User: The target is thiopurine S-methyltransferase from Halochromatium salexigens: MGLYRAGKRESLPRDVRHLAKLLPDGVRSLLITLEYDQSRMKGPPFSVAEREVRTLFEPSFQVETLSVFDALAESPRFRARGLEALSERIYRLQRCARTP

The starting design is a nanobody: EVQLLESGGGLVQPGGSLRLSCAASGRSIRGYIMGWFRQAPGKGREFVATIIVRYDITYYGDSVKGRFTISRDNSKNTAYLQMNSLRAEDTAVYYCAAEELWDDDDDGDDGKLYWGQGTQVTVSS

A model of the two together, with the target as the first chain:
Amino acid sequence: MGLYRAGKRESLPRDVRHLAKLLPDGVRSLLITLEYDQSRMKGPPFSVAEREVRTLFEPSFQVETLSVFDALAESPRFRARGLEALSERIYRLQRCARTP
Amino acid sequence: EVQLLESGGGLVQPGGSLRLSCAASGRSIRGYIMGWFRQAPGKGREFVATIIVRYDITYYGDSVKGRFTISRDNSKNTAYLQMNSLRAEDTAVYYCAAEELWDDDDDGDDGKLYWGQGTQVTVSS
Repeated sequence: MGLYRAGKRESLPRDVRHLAKLLPDGVRSLLITLEYDQSRMKGPPFSVAEREVRTLFEPSFQVETLSVFDALAESPRFRARGLEALSERIYRLQRCARTP
Repeated sequence: EVQLLESGGGLVQPGGSLRLSCAASGRSIRGYIMGWFRQAPGKGREFVATIIVRYDITYYGDSVKGRFTISRDNSKNTAYLQMNSLRAEDTAVYYCAAEELWDDDDDGDDGKLYWGQGTQVTVSS
């Protein structure tokens, strides 16, 4: 089972396509993202909202939200850069079966 | 920048146990993925165990599953590797490693890994 961190870059759709090709059917992985108001901080790391995660991954993966953590208090570097809210999200990804 | 200081290695008989410690300073381990790797003489570095500290999510190498347990104590800023049912093939230098869960320079390159100095574990009759 793999662990992936998505910081929302211009390459993210390509990276999702690469994972979908590499992973065997039914394989489970974890995805961790940050979600915050992108107008408050430029990144990196970038904000990837849950809707974006589902749009990018659901064509090839089943997506389940496992955890949402309020990370602002433990992130003084990001608070100092202007954030007033910051959530960290964990998703389980399961590679959908492909037709042989 | 995090600094890692390993301890707890030593000589032990087969079937015995050891606990390795990796004390971190400079940064809280809560923002890190921490792990253990090992290197036997003449071999490459082998993955042993890893923990996503904030979530207590753990993974293990196949050769150590069921025998080793990675854990952490946030109040001591320390990760641990409990090694039980030790075998001769577990003999190696064990290294603690840490990688930031998020950093400001996450631009698509491999994340920076921080390494401890290594601690020797010898399993011998």

How does it sit?

Advisor: Every structure and binding outcome here is a computer prediction, not a measurement. Nanobody numbering runs sequentially along the chain.

In CDR3, Trp102 nestles among the target's Arg5, Ile32, Thr33, Leu34, Pro45 and Phe78, while nearby acidic residues pair with target Arg5, Arg77 and Arg81. CDR2 lies against the target's strands around Phe69, Glu88 and Ile90. From CDR1, Arg30 forms a salt bridge with Glu74 on a target helix.

User: What does Tyr55 to Met do in CDR2?

Advisor: It is predicted to be very harmful. Tyr55 rests on the target's Phe69, Glu88 and Ile90 and hydrogen-bonds to Glu88. Methionine has neither ring nor hydroxyl, which may be why this candidate has no reliable pose.

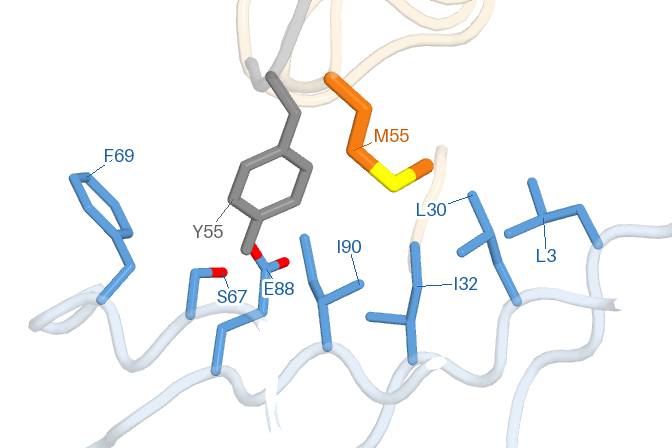
Tyr55 to Met near target Phe69, Glu88 and Ile90, with the old side chain gray, the new one orange and target residues blue. Dashes in these pictures mark polar contacts in a single prediction; some don't hold up in repeat predictions, and the text doesn't count them.

User: And Leu101 to Asn, in CDR3?

Advisor: The model makes this less likely to bind. Leu101 hydrogen-bonds to target Arg5 through its backbone, which asparagine could also do. That contact leaves the result unexplained, and the new pose is uncertain.

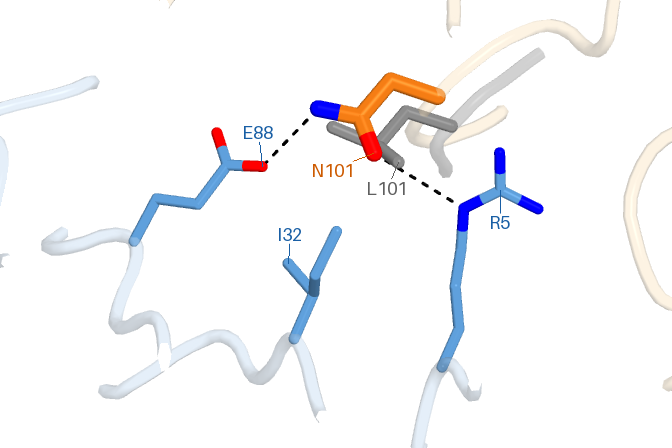
Leu101 to Asn beside target Arg5, Ile32 and Glu88.

User: Suppose CDR1 takes Arg27 to Gln, while CDR3 takes Glu100 to Ala and Asp104 to Tyr?

Advisor: That candidate is predicted to bind more weakly. It removes a possible repulsion between Arg27 and target Arg77, but also Glu100's salt bridge to Arg77 and Asp104's to Arg77 and Arg81. No dependable pose emerges, and no single change can be blamed.

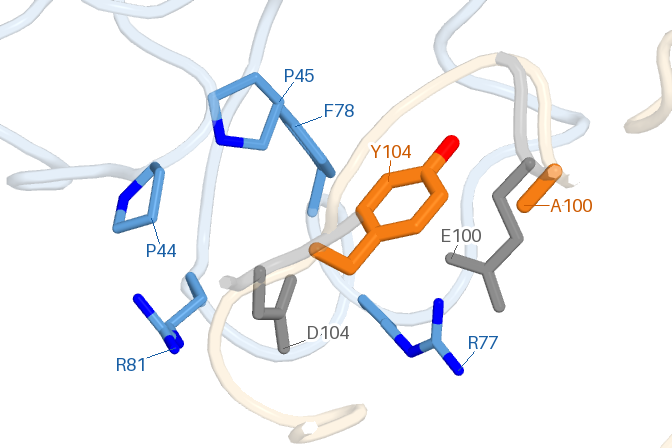
Asp104 to Tyr and Glu100 to Ala near target Arg77, Phe78 and Arg81.

User: How about Tyr55 to Ile?

Advisor: Weaker binding is predicted, though the drop is smaller than with methionine. Isoleucine could suit the greasy target residues Phe69 and Ile90, but it lacks a flat ring and cannot hydrogen-bond to Glu88. Its placement is unresolved.

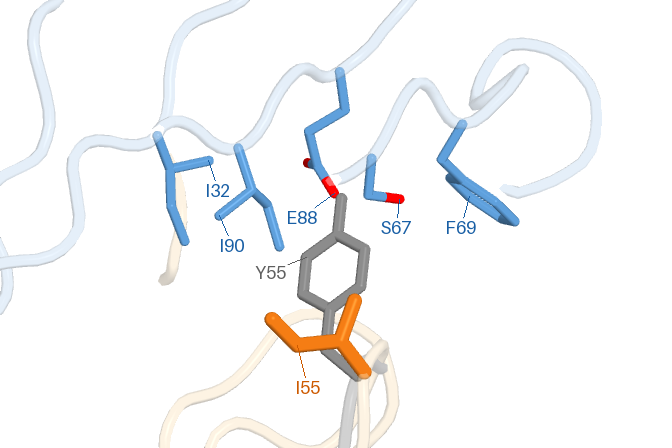
Tyr55 to Ile, laid onto the parent sequence's pose, near target Phe69, Glu88 and Ile90.

User: What about Asp103 to Leu, Asp105 to Asn and Gly108 to Asp, all in CDR3?

Advisor: Together they are predicted to be harmful. Asp103 and Asp105 only graze the target's Pro45 and Pro44 respectively, and Gly108 has no stable contact. With so little contact and no trustworthy new pose, the cause is unclear.

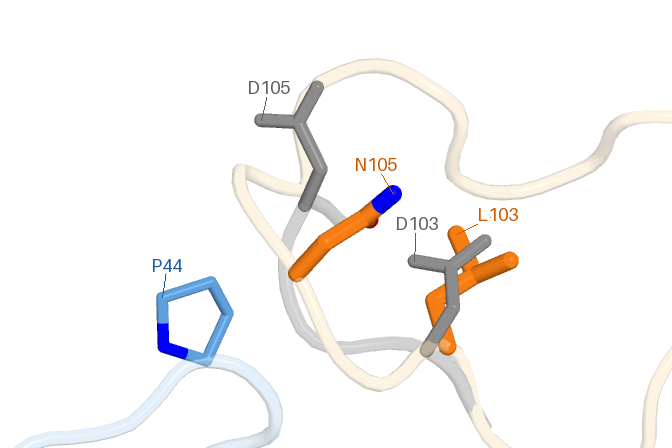
Asp103 to Leu and Asp105 to Asn near target Pro44.

User: And Gly111 to Asp, further along that loop?

Advisor: This change is predicted to be helpful, and the candidate becomes the parent sequence. Glycine makes no lasting contact, while aspartate just brushes target Arg5. Elsewhere, the binder's Tyr59 loses target Met1. An acid near an arginine may be favorable, but these contacts hardly account for the gain.

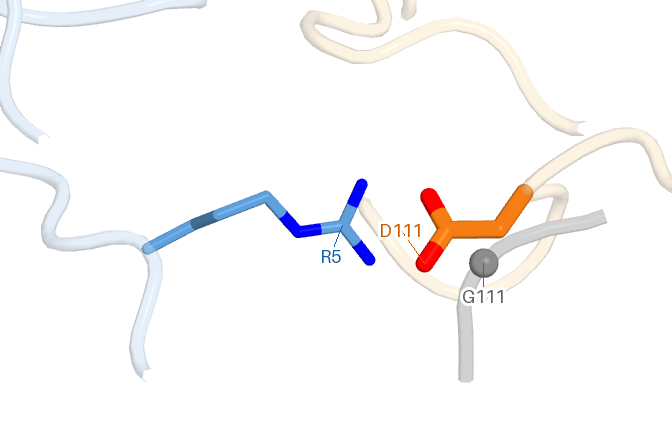
Gly111 to Asp beside target Arg5.

User: What happens with Asp104 to Ile?

Advisor: The candidate is predicted to bind more tightly, so the parent sequence now carries both Asp111 and Ile104. Asp104 pairs with target Arg77 and touches Phe78. Isoleucine gives up the salt bridge but packs against Met41, Arg77, Phe78 and Arg81. Arginines have long hydrocarbon stems, so this charged-looking patch may reward a nonpolar partner. The binder's Tyr59 also regains target Met1, and Trp102 reaches target Ala6.

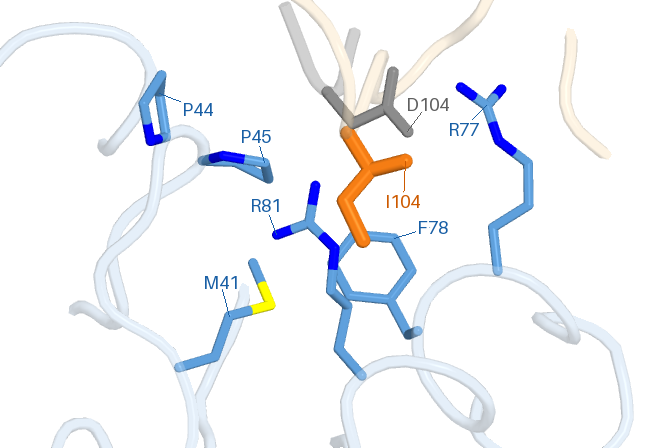
Asp104 to Ile among target Met41, Arg77, Phe78 and Arg81.

User: Then Ile104 to Met?

Advisor: It is predicted to be harmless, with no clear gain, so Ile104 stays. Methionine keeps isoleucine's partners and adds target Pro45. The extra reach apparently buys nothing.

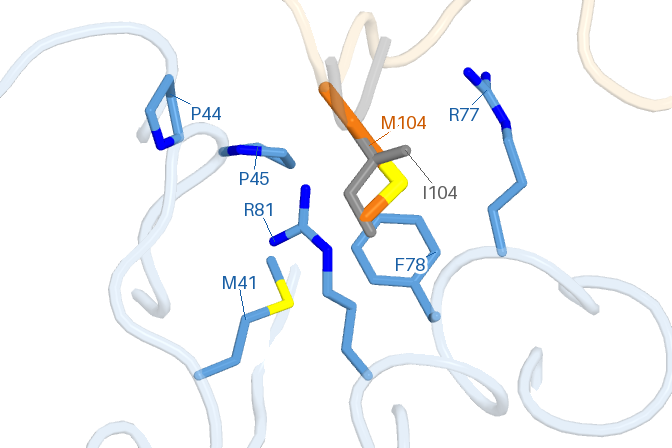
Ile104 to Met among target Met41, Pro45, Arg77, Phe78 and Arg81.

User: How does Trp102 to Tyr fare?

Advisor: By the model, it is far less likely to bind. Trp102 fits among target residues including Arg5, Ile32, Leu34, Pro45 and Phe78, and hydrogen-bonds to Glu88. Tyrosine's smaller ring probably cannot reproduce both the packing and the bond geometry, and no convincing pose is found.

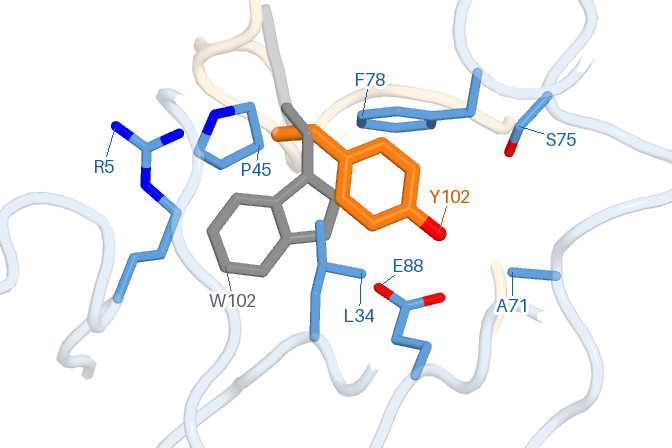
Trp102 to Tyr near target Arg5, Leu34, Phe78 and Glu88.

User: And Trp102 to Leu?

Advisor: Much weaker binding is predicted here too, again without a settled pose. Leucine is hydrophobic but much smaller, and its side chain offers target Glu88 no hydrogen bond. The pocket seems to need tryptophan's particular shape.

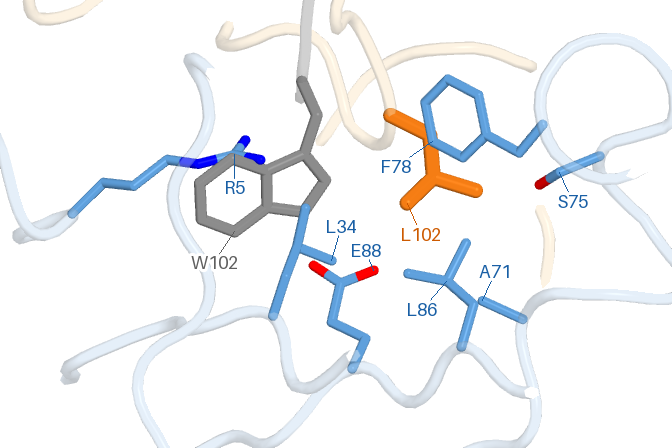
Trp102 to Leu near target Arg5, Leu34, Phe78 and Glu88.

User: What does Glu99 to Trp do in CDR3?

Advisor: The change is predicted to be strongly harmful. Glu99 forms salt bridges with the target's Arg5 and Lys8, whereas tryptophan leans on Leu3. The binder shifts, and despite some new packing elsewhere, its Arg54 loses target Phe69 and Glu74. Replacing a well-paired charge with bulk likely upsets the fit.

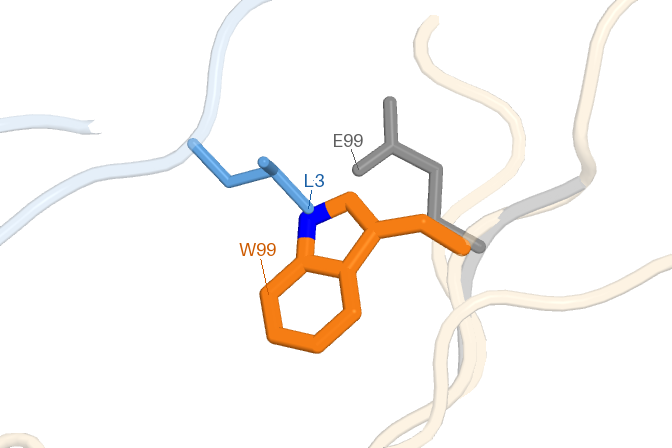
Glu99 to Trp beside target Leu3, with the old binder laid onto the new pose.

User: What about Ile104 to Val?

Advisor: Predicted binding is about the same, and the parent sequence keeps isoleucine. The shorter valine loses target Met41 but still covers Arg77, Phe78 and Arg81, suggesting that these helix residues are the partners that matter.

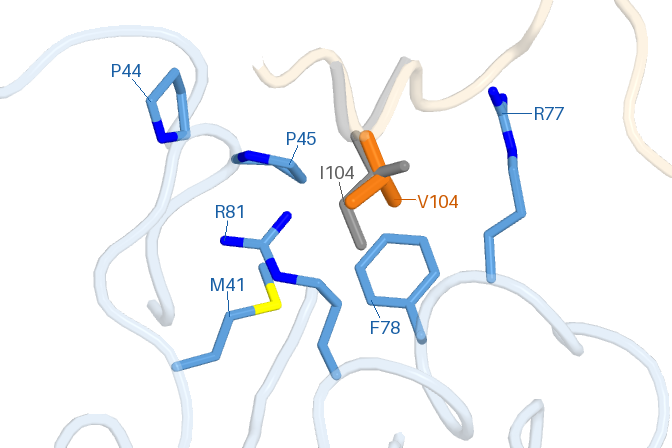
Ile104 to Val near target Met41, Arg77, Phe78 and Arg81.

User: And Tyr59 to Glu, in CDR2?

Advisor: That is less likely to bind, by the model. Tyrosine lies against target Met1, while glutamate meets Leu30 and forms a salt bridge with Arg28. Some new packing appears elsewhere, but the binder's Arg54 loses target Phe69 and Glu100 loses its bridge to target Arg77. The new charge pair may not repay those losses.

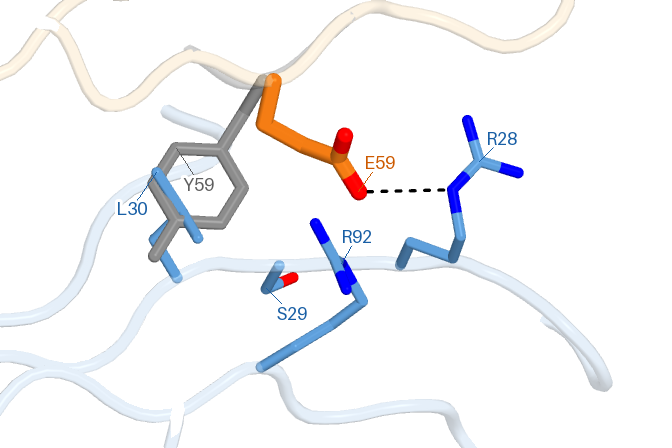
Tyr59 to Glu near target Arg28 and Leu30, with the old binder laid onto the new pose.

User: How does Tyr55 to Phe come out?

Advisor: It is predicted to bind much more weakly. The ring still sits on target Phe69 and Ile90 and also touches Ser67, but the hydrogen bond to Glu88 is gone. Since only a hydroxyl is removed, that bond looks important, and it is one that methionine and isoleucine cannot make either.

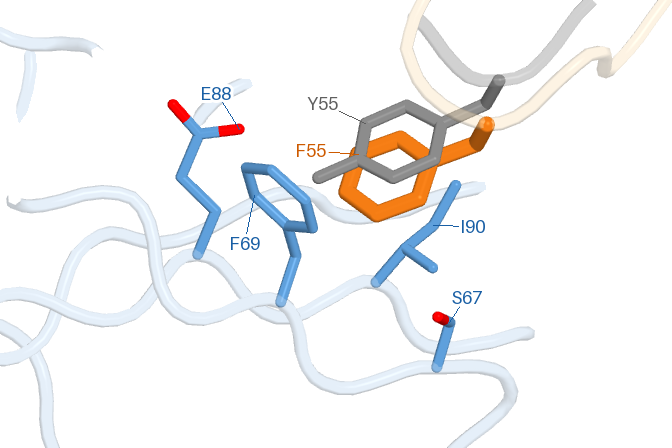
Tyr55 to Phe among target Ser67, Phe69, Glu88 and Ile90.

User: Suppose Tyr55 to Asp, Tyr59 to Ile and Leu101 to Tyr come together?

Advisor: The combination is predicted to be harmful. Asp55 hydrogen-bonds to target Ser67, but loses Phe69 and puts a negative charge near Glu88. Ile59 trades target Met1 for Arg28, Ser29 and Leu30. Tyr101 keeps the backbone bond to target Arg5 and adds packing on Ile32 and Glu88. Charge repulsion is a plausible cost, though it is not tested alone.

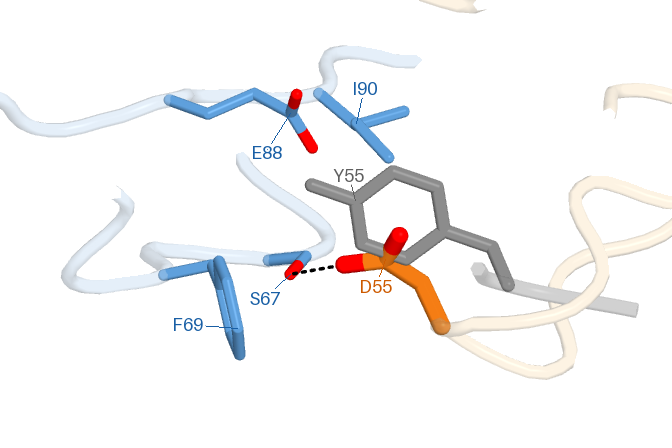
Tyr55 to Asp among target Ser67, Phe69, Glu88 and Ile90.

User: What about Tyr55 to His, Asp56 to Asn and Glu99 to Asp?

Advisor: This candidate is more likely to bind, by the model, and all three changes enter the parent sequence. His55 keeps tyrosine's packing and its hydrogen bond to target Glu88, and adds one to Ser67. Position 56 in CDR2 has no persistent contact either way. Asp99 holds the salt bridge to target Arg5 but not to Lys8. The binder's Ile52 also moves from target Leu3 to Ile32 and Ile90. Histidine's polar ring is an appealing explanation, but the credit belongs to the set.

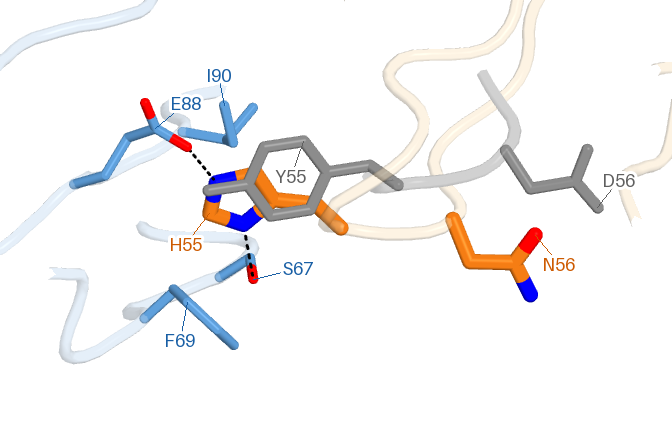
Tyr55 to His and Asp56 to Asn near target Ser67, Phe69, Glu88 and Ile90.

User: And Tyr59 to Phe?

Advisor: The prediction is for weaker binding. Both rings contact target Met1 and Leu30, so the local contacts do not explain it. Elsewhere, the binder's Ile57 loses target Leu66 and Leu101 loses target Ile32, while Ile52 regains target Leu3, which may reflect a subtly different seating.

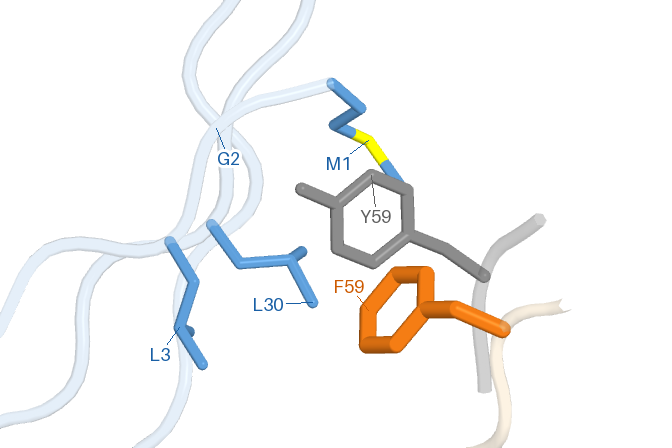
Tyr59 to Phe beside target Met1, Leu3 and Leu30.

User: What happens with Ile52 to Ser, Asp99 to Tyr and Asp103 to Ile?

Advisor: The set is predicted to be very harmful. In the parent sequence, Ile52 in CDR2 presses against target Ile32 and Ile90, Asp99 pairs with Arg5, and Asp103 skims Pro45. Losing both nonpolar packing and a salt bridge could explain the drop, but the pose is uncertain and the effects cannot be separated.

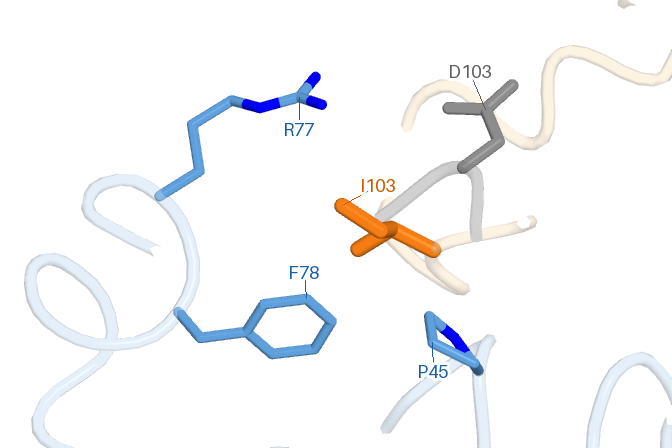
Asp103 to Ile, laid onto the parent sequence's pose, near target Pro45, Arg77 and Phe78.

User: Which design comes out best overall?

Advisor: The one carrying Tyr55 to His, Asp56 to Asn, Glu99 to Asp, Asp104 to Ile and Gly111 to Asp: EVQLLESGGGLVQPGGSLRLSCAASGRSIRGYIMGWFRQAPGKGREFVATIIVRHNITYYGDSVKGRFTISRDNSKNTAYLQMNSLRAEDTAVYYCAADELWDIDDDGDDDKLYWGQGTQVTVSS

It is predicted to bind far more tightly than the starting design, with moderate confidence in the interface. In this complex, Asp111 forms a salt bridge with target Lys8, and Asp105 with target Arg81.

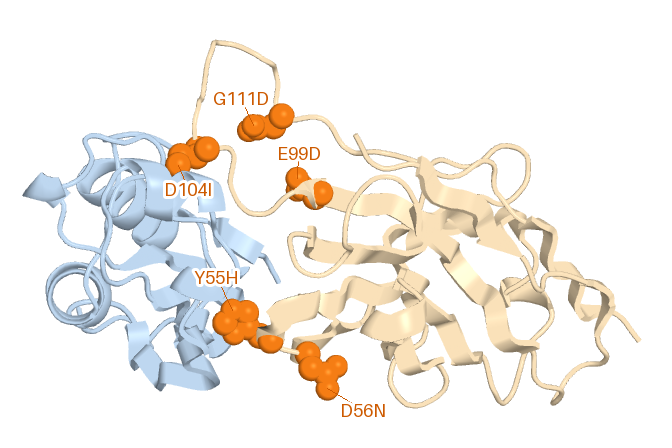
The whole final complex, with the target pale blue, the binder pale orange and side chains that differ from the start as orange spheres.

User: So what does this target want from a binder?

Advisor: The predictions favor two anchors, both hydrogen-bonded to target Glu88. One is tryptophan at binder position 102, filling the pocket around target Ile32, Leu34 and Phe78. The other is a ring with a hydrogen-bond donor at 55, histidine or tyrosine, lying over target Phe69 and Ile90.

Around them, the model prefers a nonpolar side chain at 104 against the target's Arg77, Phe78 and Arg81, where isoleucine, methionine and valine do about equally well. It favors acids at 99 and 111, facing target Arg5 and Lys8, and keeping Tyr59 and Leu101.

By these predictions, avoid smaller residues at 102, purely nonpolar ones at 55 and bulky aromatics at 99. An acid at 55 is also suspect, on less direct evidence. Judge a salt bridge by what it displaces, since the design improves on trading one for packing at 104 and worsens on gaining one at 59.